Researcher: The target is the UPF0122 protein HMPREF1983_00499 from Gemella: MEIEKIIQITQLYDFYSELLSEKQKQYLNDYFFYDLSLTEISENYSISKQAVSNNIKRTVAELEQFEEKLNLIKLNNERLFLLNEIKKITDNRDILDYIYQLEKLEN

The starting binder is a nanobody: EVQLVESGGGLVQPGRSLTLSCAASGSISGSDYMGWYRQAPGKQRELVAAIRGNYPVYADSVKGRFTISRDNAKNSIYLQMNSLRPEDTALYYCARLYIFDPGRNYWGQGTQVTVSS

Predicted structure:
């Protein structure tokens, strides 16, 4: 899997994992964060490699749908972009302090 | 103003190590990815490592040899490059990644790494 797709999926997981079942979280964690193969995961849970693969694919599709409907990543990126633009046009320390506080309001 | 400044590049022999540094003038939040791209002459720029929070990811070509890390107190990220090979020769860029909108990525100016005997 390409590194770019991996980082897309991990960011989706960070924003939306609480909407997933425990099994969905376990498979994604094992595959994307612990770097286990589908074979290792299938052996750990005593299910077919195809069943693990299908669950991961469905879970990724669900995560993509959550972002399509809720836009939490998009909105977070817009907030951070605008805060960076405001930093370019001010040297007011009080305003910069509020900007730094806003940047710390992450999911 | 948000700026990304790379340092630590140089000329080294194969098998040696270098550490690249990237200082950010703005906050590098745990929810966004920071990363290292490289571009060899005549090649497309490629992502080699990225980090969000404490979760690094690597391209297969560098896995096990490169380590990305961050220091929130210094507002910086690092790339430890071990067991360098001639094919690692490239201009290395620090980037702030907008994964779902890559046209908005912020880029540094780059630092040159040359691996040659």

Where do they meet?

Modeller: Mostly along the target's helices. Numbering each chain sequentially, without an antibody scheme, binder L47, V57, Y33, I99 and F100 cover a largely nonpolar patch that includes target I3, I6, I7, Q8, L12 and I73. Binder R52, K63 and R104 form salt bridges with target D14, D35 and E78, respectively. All structures and outcomes here are computed predictions, not measurements.

Researcher: Does the replacement G30→D, in CDR1, make the binder less effective?

Modeller: No, it is predicted to be equally effective. Neither glycine nor aspartate holds a steady contact with the target, so the new negative charge has no evident partner. G30 stays.

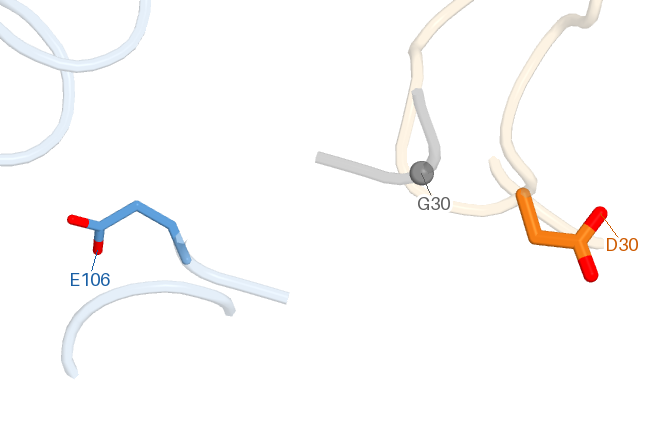
Binder G30→D near target E106, with the old side chain gray, the new one orange and target residues blue. Throughout, dashed lines are the polar contacts of just the one model drawn; the text counts only contacts that most of the models share.

Researcher: Is S31→L, next door, an improvement over the working design?

Modeller: No, it's predicted to be on par, so S31 stays. Serine touches target E106 and hydrogen-bonds to it. Leucine rests against target E106 and N107 but lacks the hydroxyl, so extra packing may simply offset the lost bond.

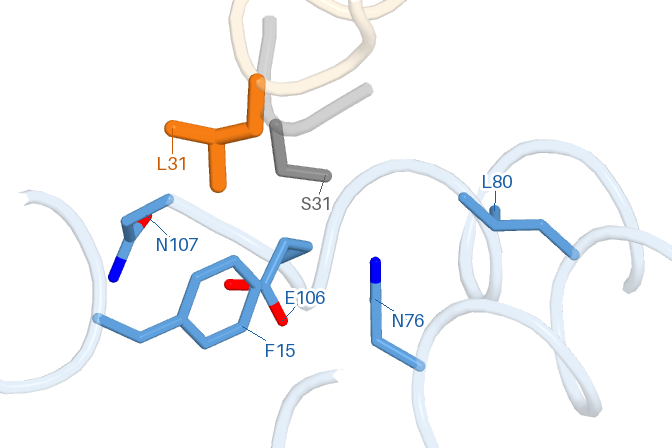
Binder S31→L with target L80, E106 and N107.

Researcher: Does Y55→F, in CDR2, make a weaker or stronger partner?

Modeller: Neither, by the prediction. Tyrosine lies against target F33, while phenylalanine also reaches target T10 and F32. The ring they share seems to matter more than the hydroxyl. Y55 is retained.

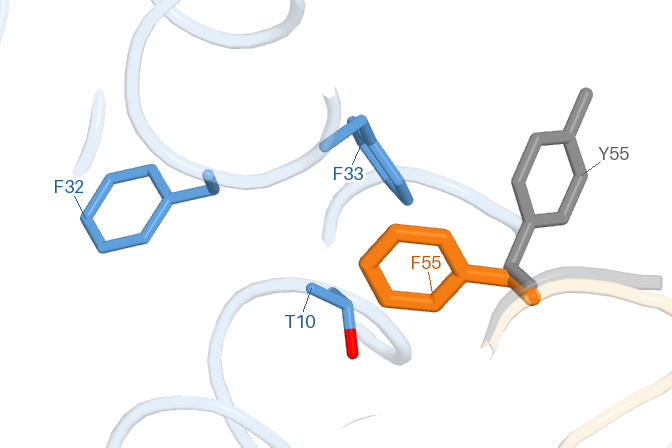
Binder Y55→F with target T10, F32 and F33.

Researcher: What verdict would you give I99→L, in CDR3?

Modeller: Neutral; predicted binding is flat. Leucine keeps isoleucine's contacts with target I7 and Q8, adds Q11, and hydrogen-bonds to Q8 through its backbone. Binder Y33 gains hydrogen bonds to target Q11 and D14, while binder S31 loses its bond to target E106. The added contacts bring no net benefit, and I99 stays.

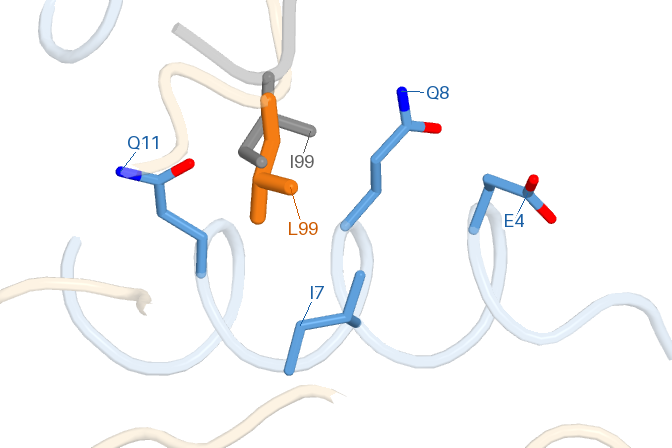
Binder I99→L with target E4, I7, Q8 and Q11.

Researcher: Does G30→R render the binder less effective?

Modeller: No, it is expected to bind equally well. Glycine has no lasting contact, and arginine only grazes target E106. Despite the opposite charges, no salt bridge appears. The working design keeps glycine.

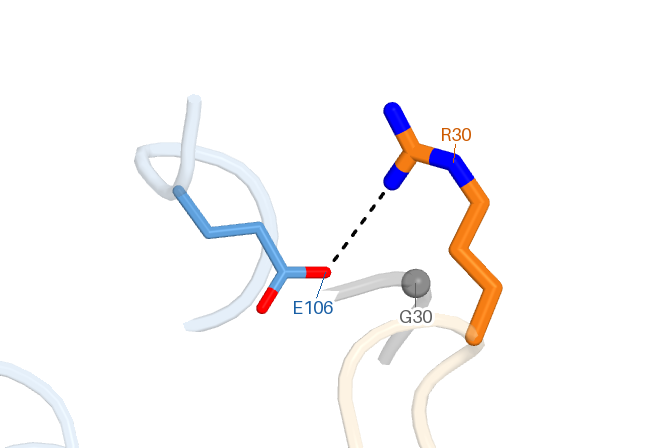
Binder G30→R near target E106.

Researcher: Does S27→N, in CDR1, improve on the working design?

Modeller: No, the prediction puts them level. Serine just brushes target K87 and E103, and asparagine's amide finds no steady partner, so there seems little to lose or gain. S27 remains.

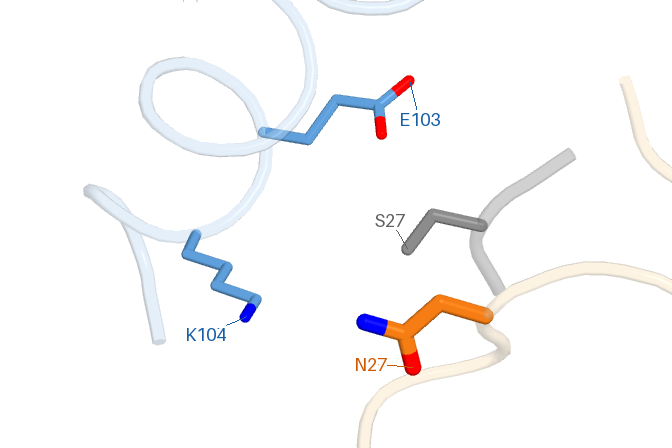
Binder S27→N near target E103 and K104.

Researcher: Is the D101→S variant, changed in CDR3, a weaker or stronger partner?

Modeller: Apparently neither, as modelled. Aspartate has no stable target contact, whereas serine skims target K74, N77 and E78. Binder Y33, L47 and F100 pick up packing, but the hydrogen bond from binder S31 to target E106 goes. The charge looks dispensable, though D101 is kept.

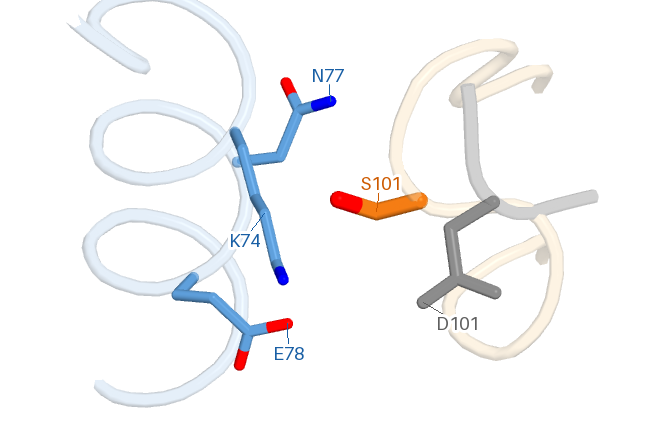
Binder D101→S with target K74, N77 and E78.

Researcher: What is the verdict on S27→K?

Modeller: Neutral; computed binding holds steady. Lysine gives up serine's faint contacts without pairing with target E103, and binder S31 again loses its hydrogen bond. A nearby opposite charge doesn't guarantee a salt bridge. This round leaves the working design unchanged.

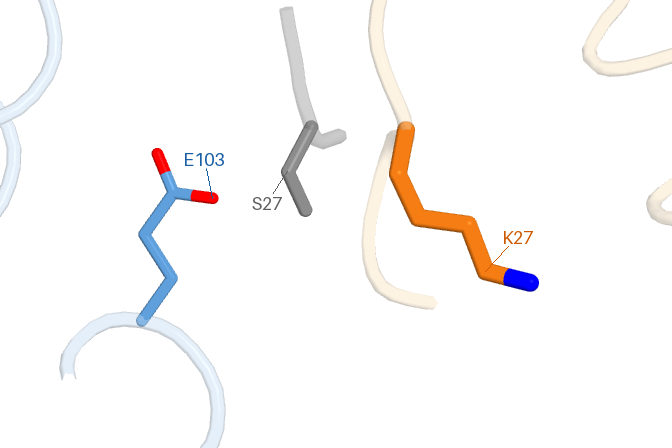
Binder S27→K near target E103.

Researcher: Does reversing a CDR3 charge with R96→E make the binder less effective?

Modeller: No, it's just as effective in the prediction. Arginine only grazes target L80, and glutamate holds no contact. The bond between binder S31 and target E106 disappears here too, suggesting that it contributes little. R96 stays.

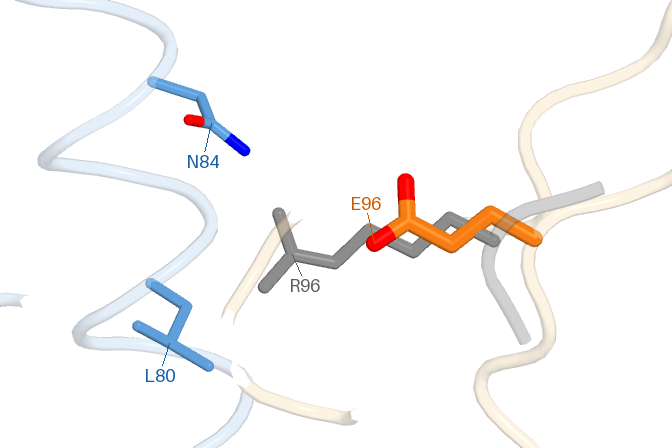
Binder R96→E near target L80 and N84.

Researcher: Is R96→V an improvement?

Modeller: No, its modelled binding is on par. Valine is nonpolar like target L80, but apparently too short to keep even arginine's light touch. Binder S27 gains a hydrogen bond to target K87, and binder L47 meets target E4, without net benefit. Arginine is retained.

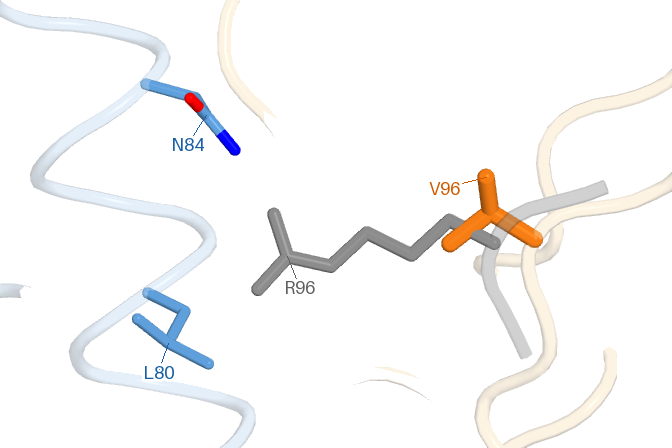
Binder R96→V near target L80 and N84.

Researcher: Does V57→A, in CDR2, give a weaker or stronger partner?

Modeller: Stronger, the prediction suggests, and A57 enters the working design. Valine lies against target I3, I6 and I7, while alanine touches only I3. Binder S29 gains hydrogen bonds to target N84 and K87. Meanwhile, binder Y33 loses its packing on target I7 and its bond to T10, and binder S31 loses its bond to target E106. The smaller side chain may let the whole nanobody settle differently against the helices.

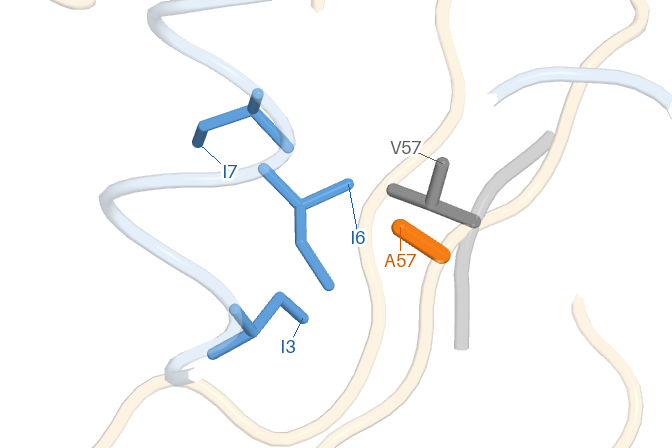
Binder V57→A with target I3, I6 and I7.

Researcher: With A57 in place, how would you judge I99→P?

Modeller: Favourable; predicted binding goes up, and P99 is carried forward. Proline keeps isoleucine's contacts with target I7 and Q8, adding Q11 and a backbone hydrogen bond to Q8, although binder S29 loses several contacts. Leucine makes the same local additions without benefit in the earlier round, so those alone are an unlikely explanation. Proline's ring restricts the backbone and may hold CDR3 in a shape that suits this helix.

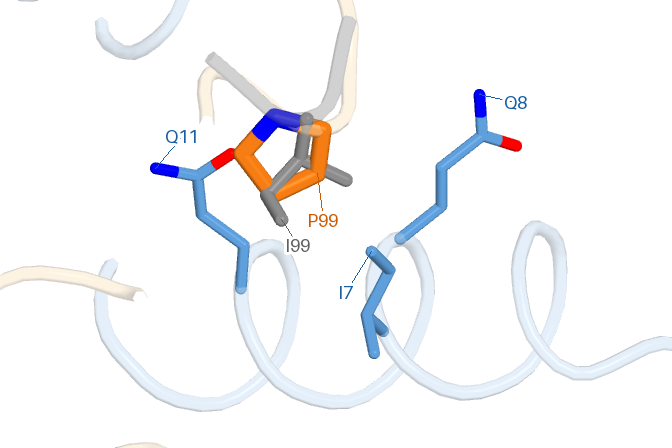
Binder I99→P with target I7, Q8 and Q11.

Researcher: Does P99→K render the binder less effective?

Modeller: Yes, it is predicted to be far less effective. Proline fits against target I7, Q8 and Q11, but the lysine variant can't be placed reliably, so its contacts are unknown. Plausibly, a long, charged side chain fits poorly here, and the loop also loses its restraint. P99 stays.

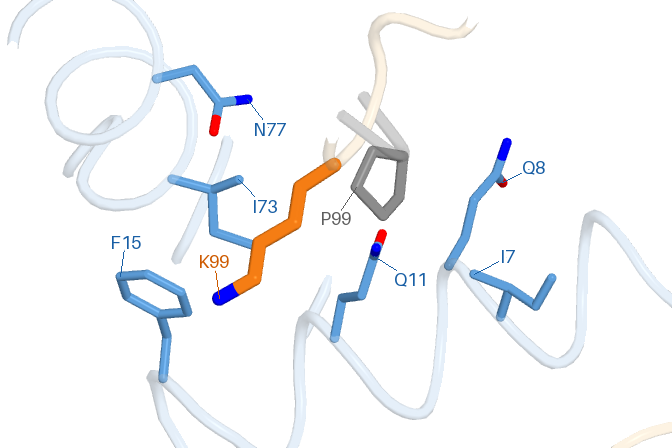
Binder P99→K with target I7, Q8, Q11, F15, I73 and N77.

Researcher: Is Y55→F an improvement now that the working design carries A57 and P99?

Modeller: No, it's again predicted to be on par. Both rings rest on target F33, and phenylalanine this time adds target Y34. The hydroxyl appears optional in either setting, and Y55 remains.

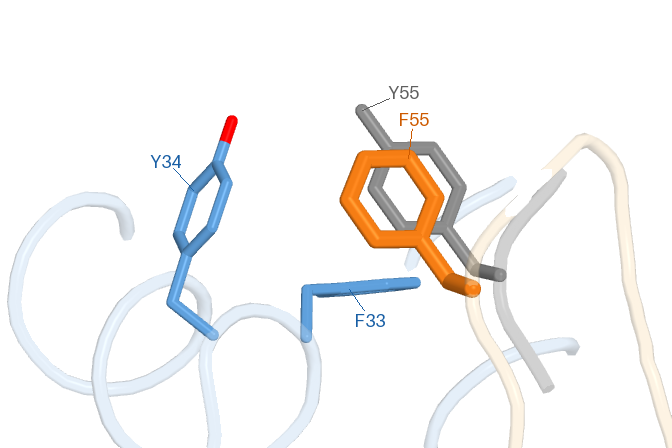
Binder Y55→F with target F33 and Y34.

Researcher: Does Y98→F, in CDR3, make a weaker or stronger partner?

Modeller: Stronger, as computed, so F98 joins the working design. Either ring sits against target N77, and binder R104 now meets that residue too. Removing the hydroxyl may suit the nonpolar surroundings of target L80 and F81, but the small change in contacts doesn't settle the reason.

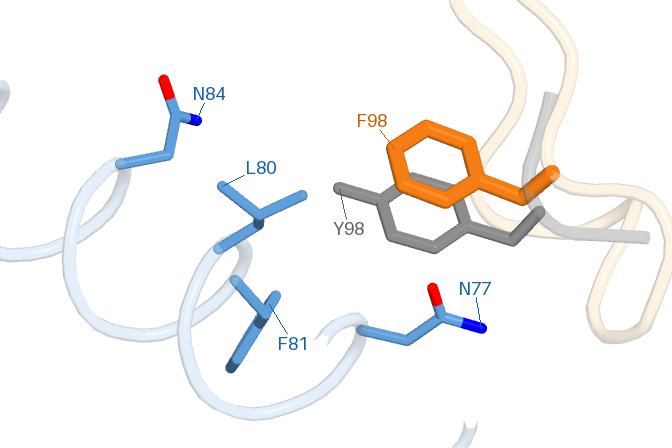
Binder Y98→F with target N77, L80, F81 and N84.

Researcher: What verdict does P99→S get?

Modeller: Unfavourable; predicted binding falls sharply. Serine keeps the backbone hydrogen bond to target Q8 and adds a bond to Q11, but loses proline's packing against I7, Q8 and Q11. Binder R104 leaves target N77, while binder S27 and Y106 reach target Y100 and N84, respectively. These gains apparently can't replace the ring's fit and rigidity, so proline is kept.

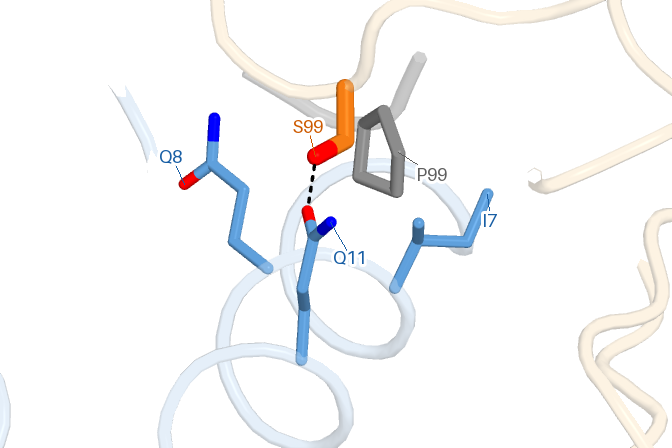
Binder P99→S with target I7, Q8 and Q11.

Researcher: Does S27→A make the binder less effective?

Modeller: No, it is modelled as equally effective. Serine has no steady contact in this working design, and alanine merely skims target K87 and E103. Binder Y33 regains target I7 to no clear advantage. S27 stays, at what looks like a tolerant edge of the interface.

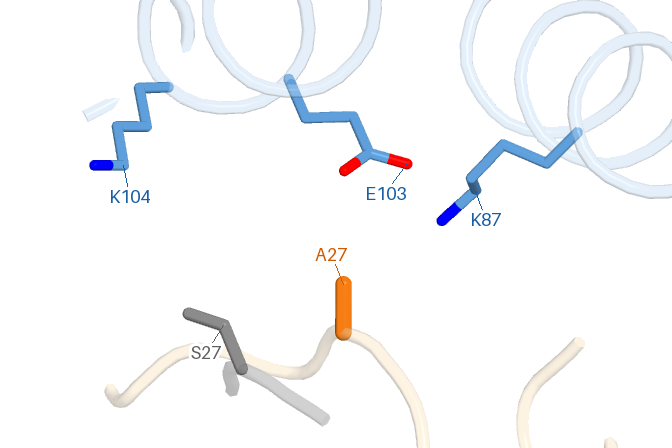
Binder S27→A near target K87, E103 and K104.

Researcher: Is P99→G an improvement over the working design?

Modeller: No, it's a large step backward in predicted binding. Glycine hardly reaches target I7, Q8 and Q11, and the backbone hydrogen bond to Q8 is gone. Binder Y33 and A50 gain contact with target I7 without making up the loss. Removing the ring probably both leaves a gap and loosens the loop. P99 remains.

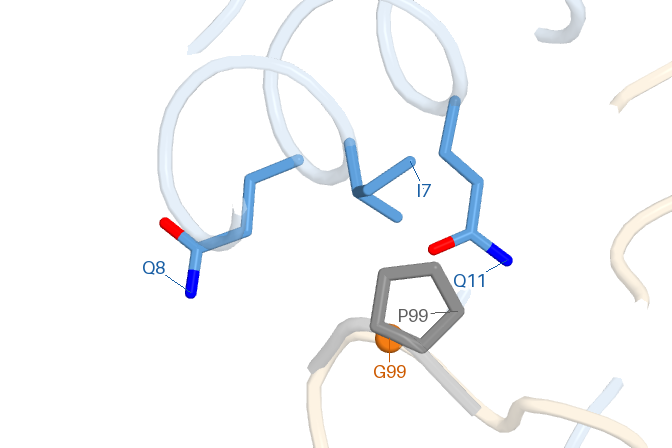
Binder P99→G with target I7, Q8 and Q11.

Researcher: Does A59→D, in CDR2, give a weaker or stronger partner?

Modeller: Neither, according to the prediction. Alanine and aspartate each just brush target I3, so the charge probably stays exposed to water. A59 is kept.

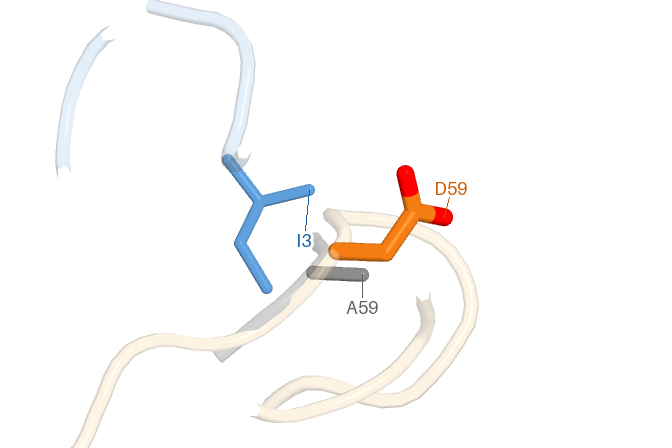
Binder A59→D near target I3.

Researcher: Which design comes out best overall?

Modeller: The one combining V57→A, I99→P and Y98→F. It is predicted to bind far better than the start, with a confidently modelled interface. Its sequence is: EVQLVESGGGLVQPGRSLTLSCAASGSISGSDYMGWYRQAPGKQRELVAAIRGNYPAYADSVKGRFTISRDNAKNSIYLQMNSLRPEDTALYYCARLFPFDPGRNYWGQGTQVTVSS

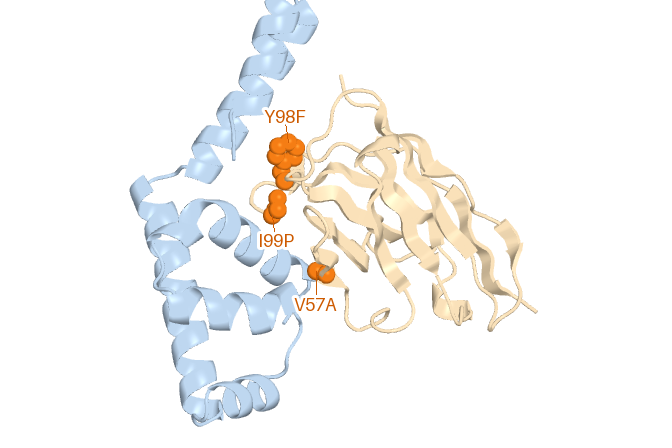
The whole final complex, with the target pale blue, the binder pale orange and the side chains that differ from the start as orange spheres.

Researcher: So what does this target want from a binder?

Modeller: The predictions favour a nonpolar CDR3 segment at binder positions 98 to 100. P99 fits against target I7, Q8 and Q11, probably contributing both packing and backbone restraint. Beside it, phenylalanine is preferred to tyrosine at 98, against target N77, while binder F100 covers target Q8, Q11, L12 and I73. In CDR2, the smaller alanine is preferred to valine at 57, where it shares target I3 with binder L47. Either tyrosine or phenylalanine serves at 55, against target F33.

Around these, binder Y33 hydrogen-bonds to the backbone of target T10 and Q11, binder R52 and K63 form salt bridges with target D14 and D35, and binder R104 lies against target N77 and F81. Like L47 and F100, these binder residues are never replaced, so their importance is inferred from contacts alone.

The replacements tried at binder positions 27, 30, 31, 59, 96 and 101 leave predicted binding about the same, even when they change the charge. What the predictions warn against is trading the binder's P99 for lysine, serine or glycine: they favour a compact, rigid, nonpolar residue against that helix.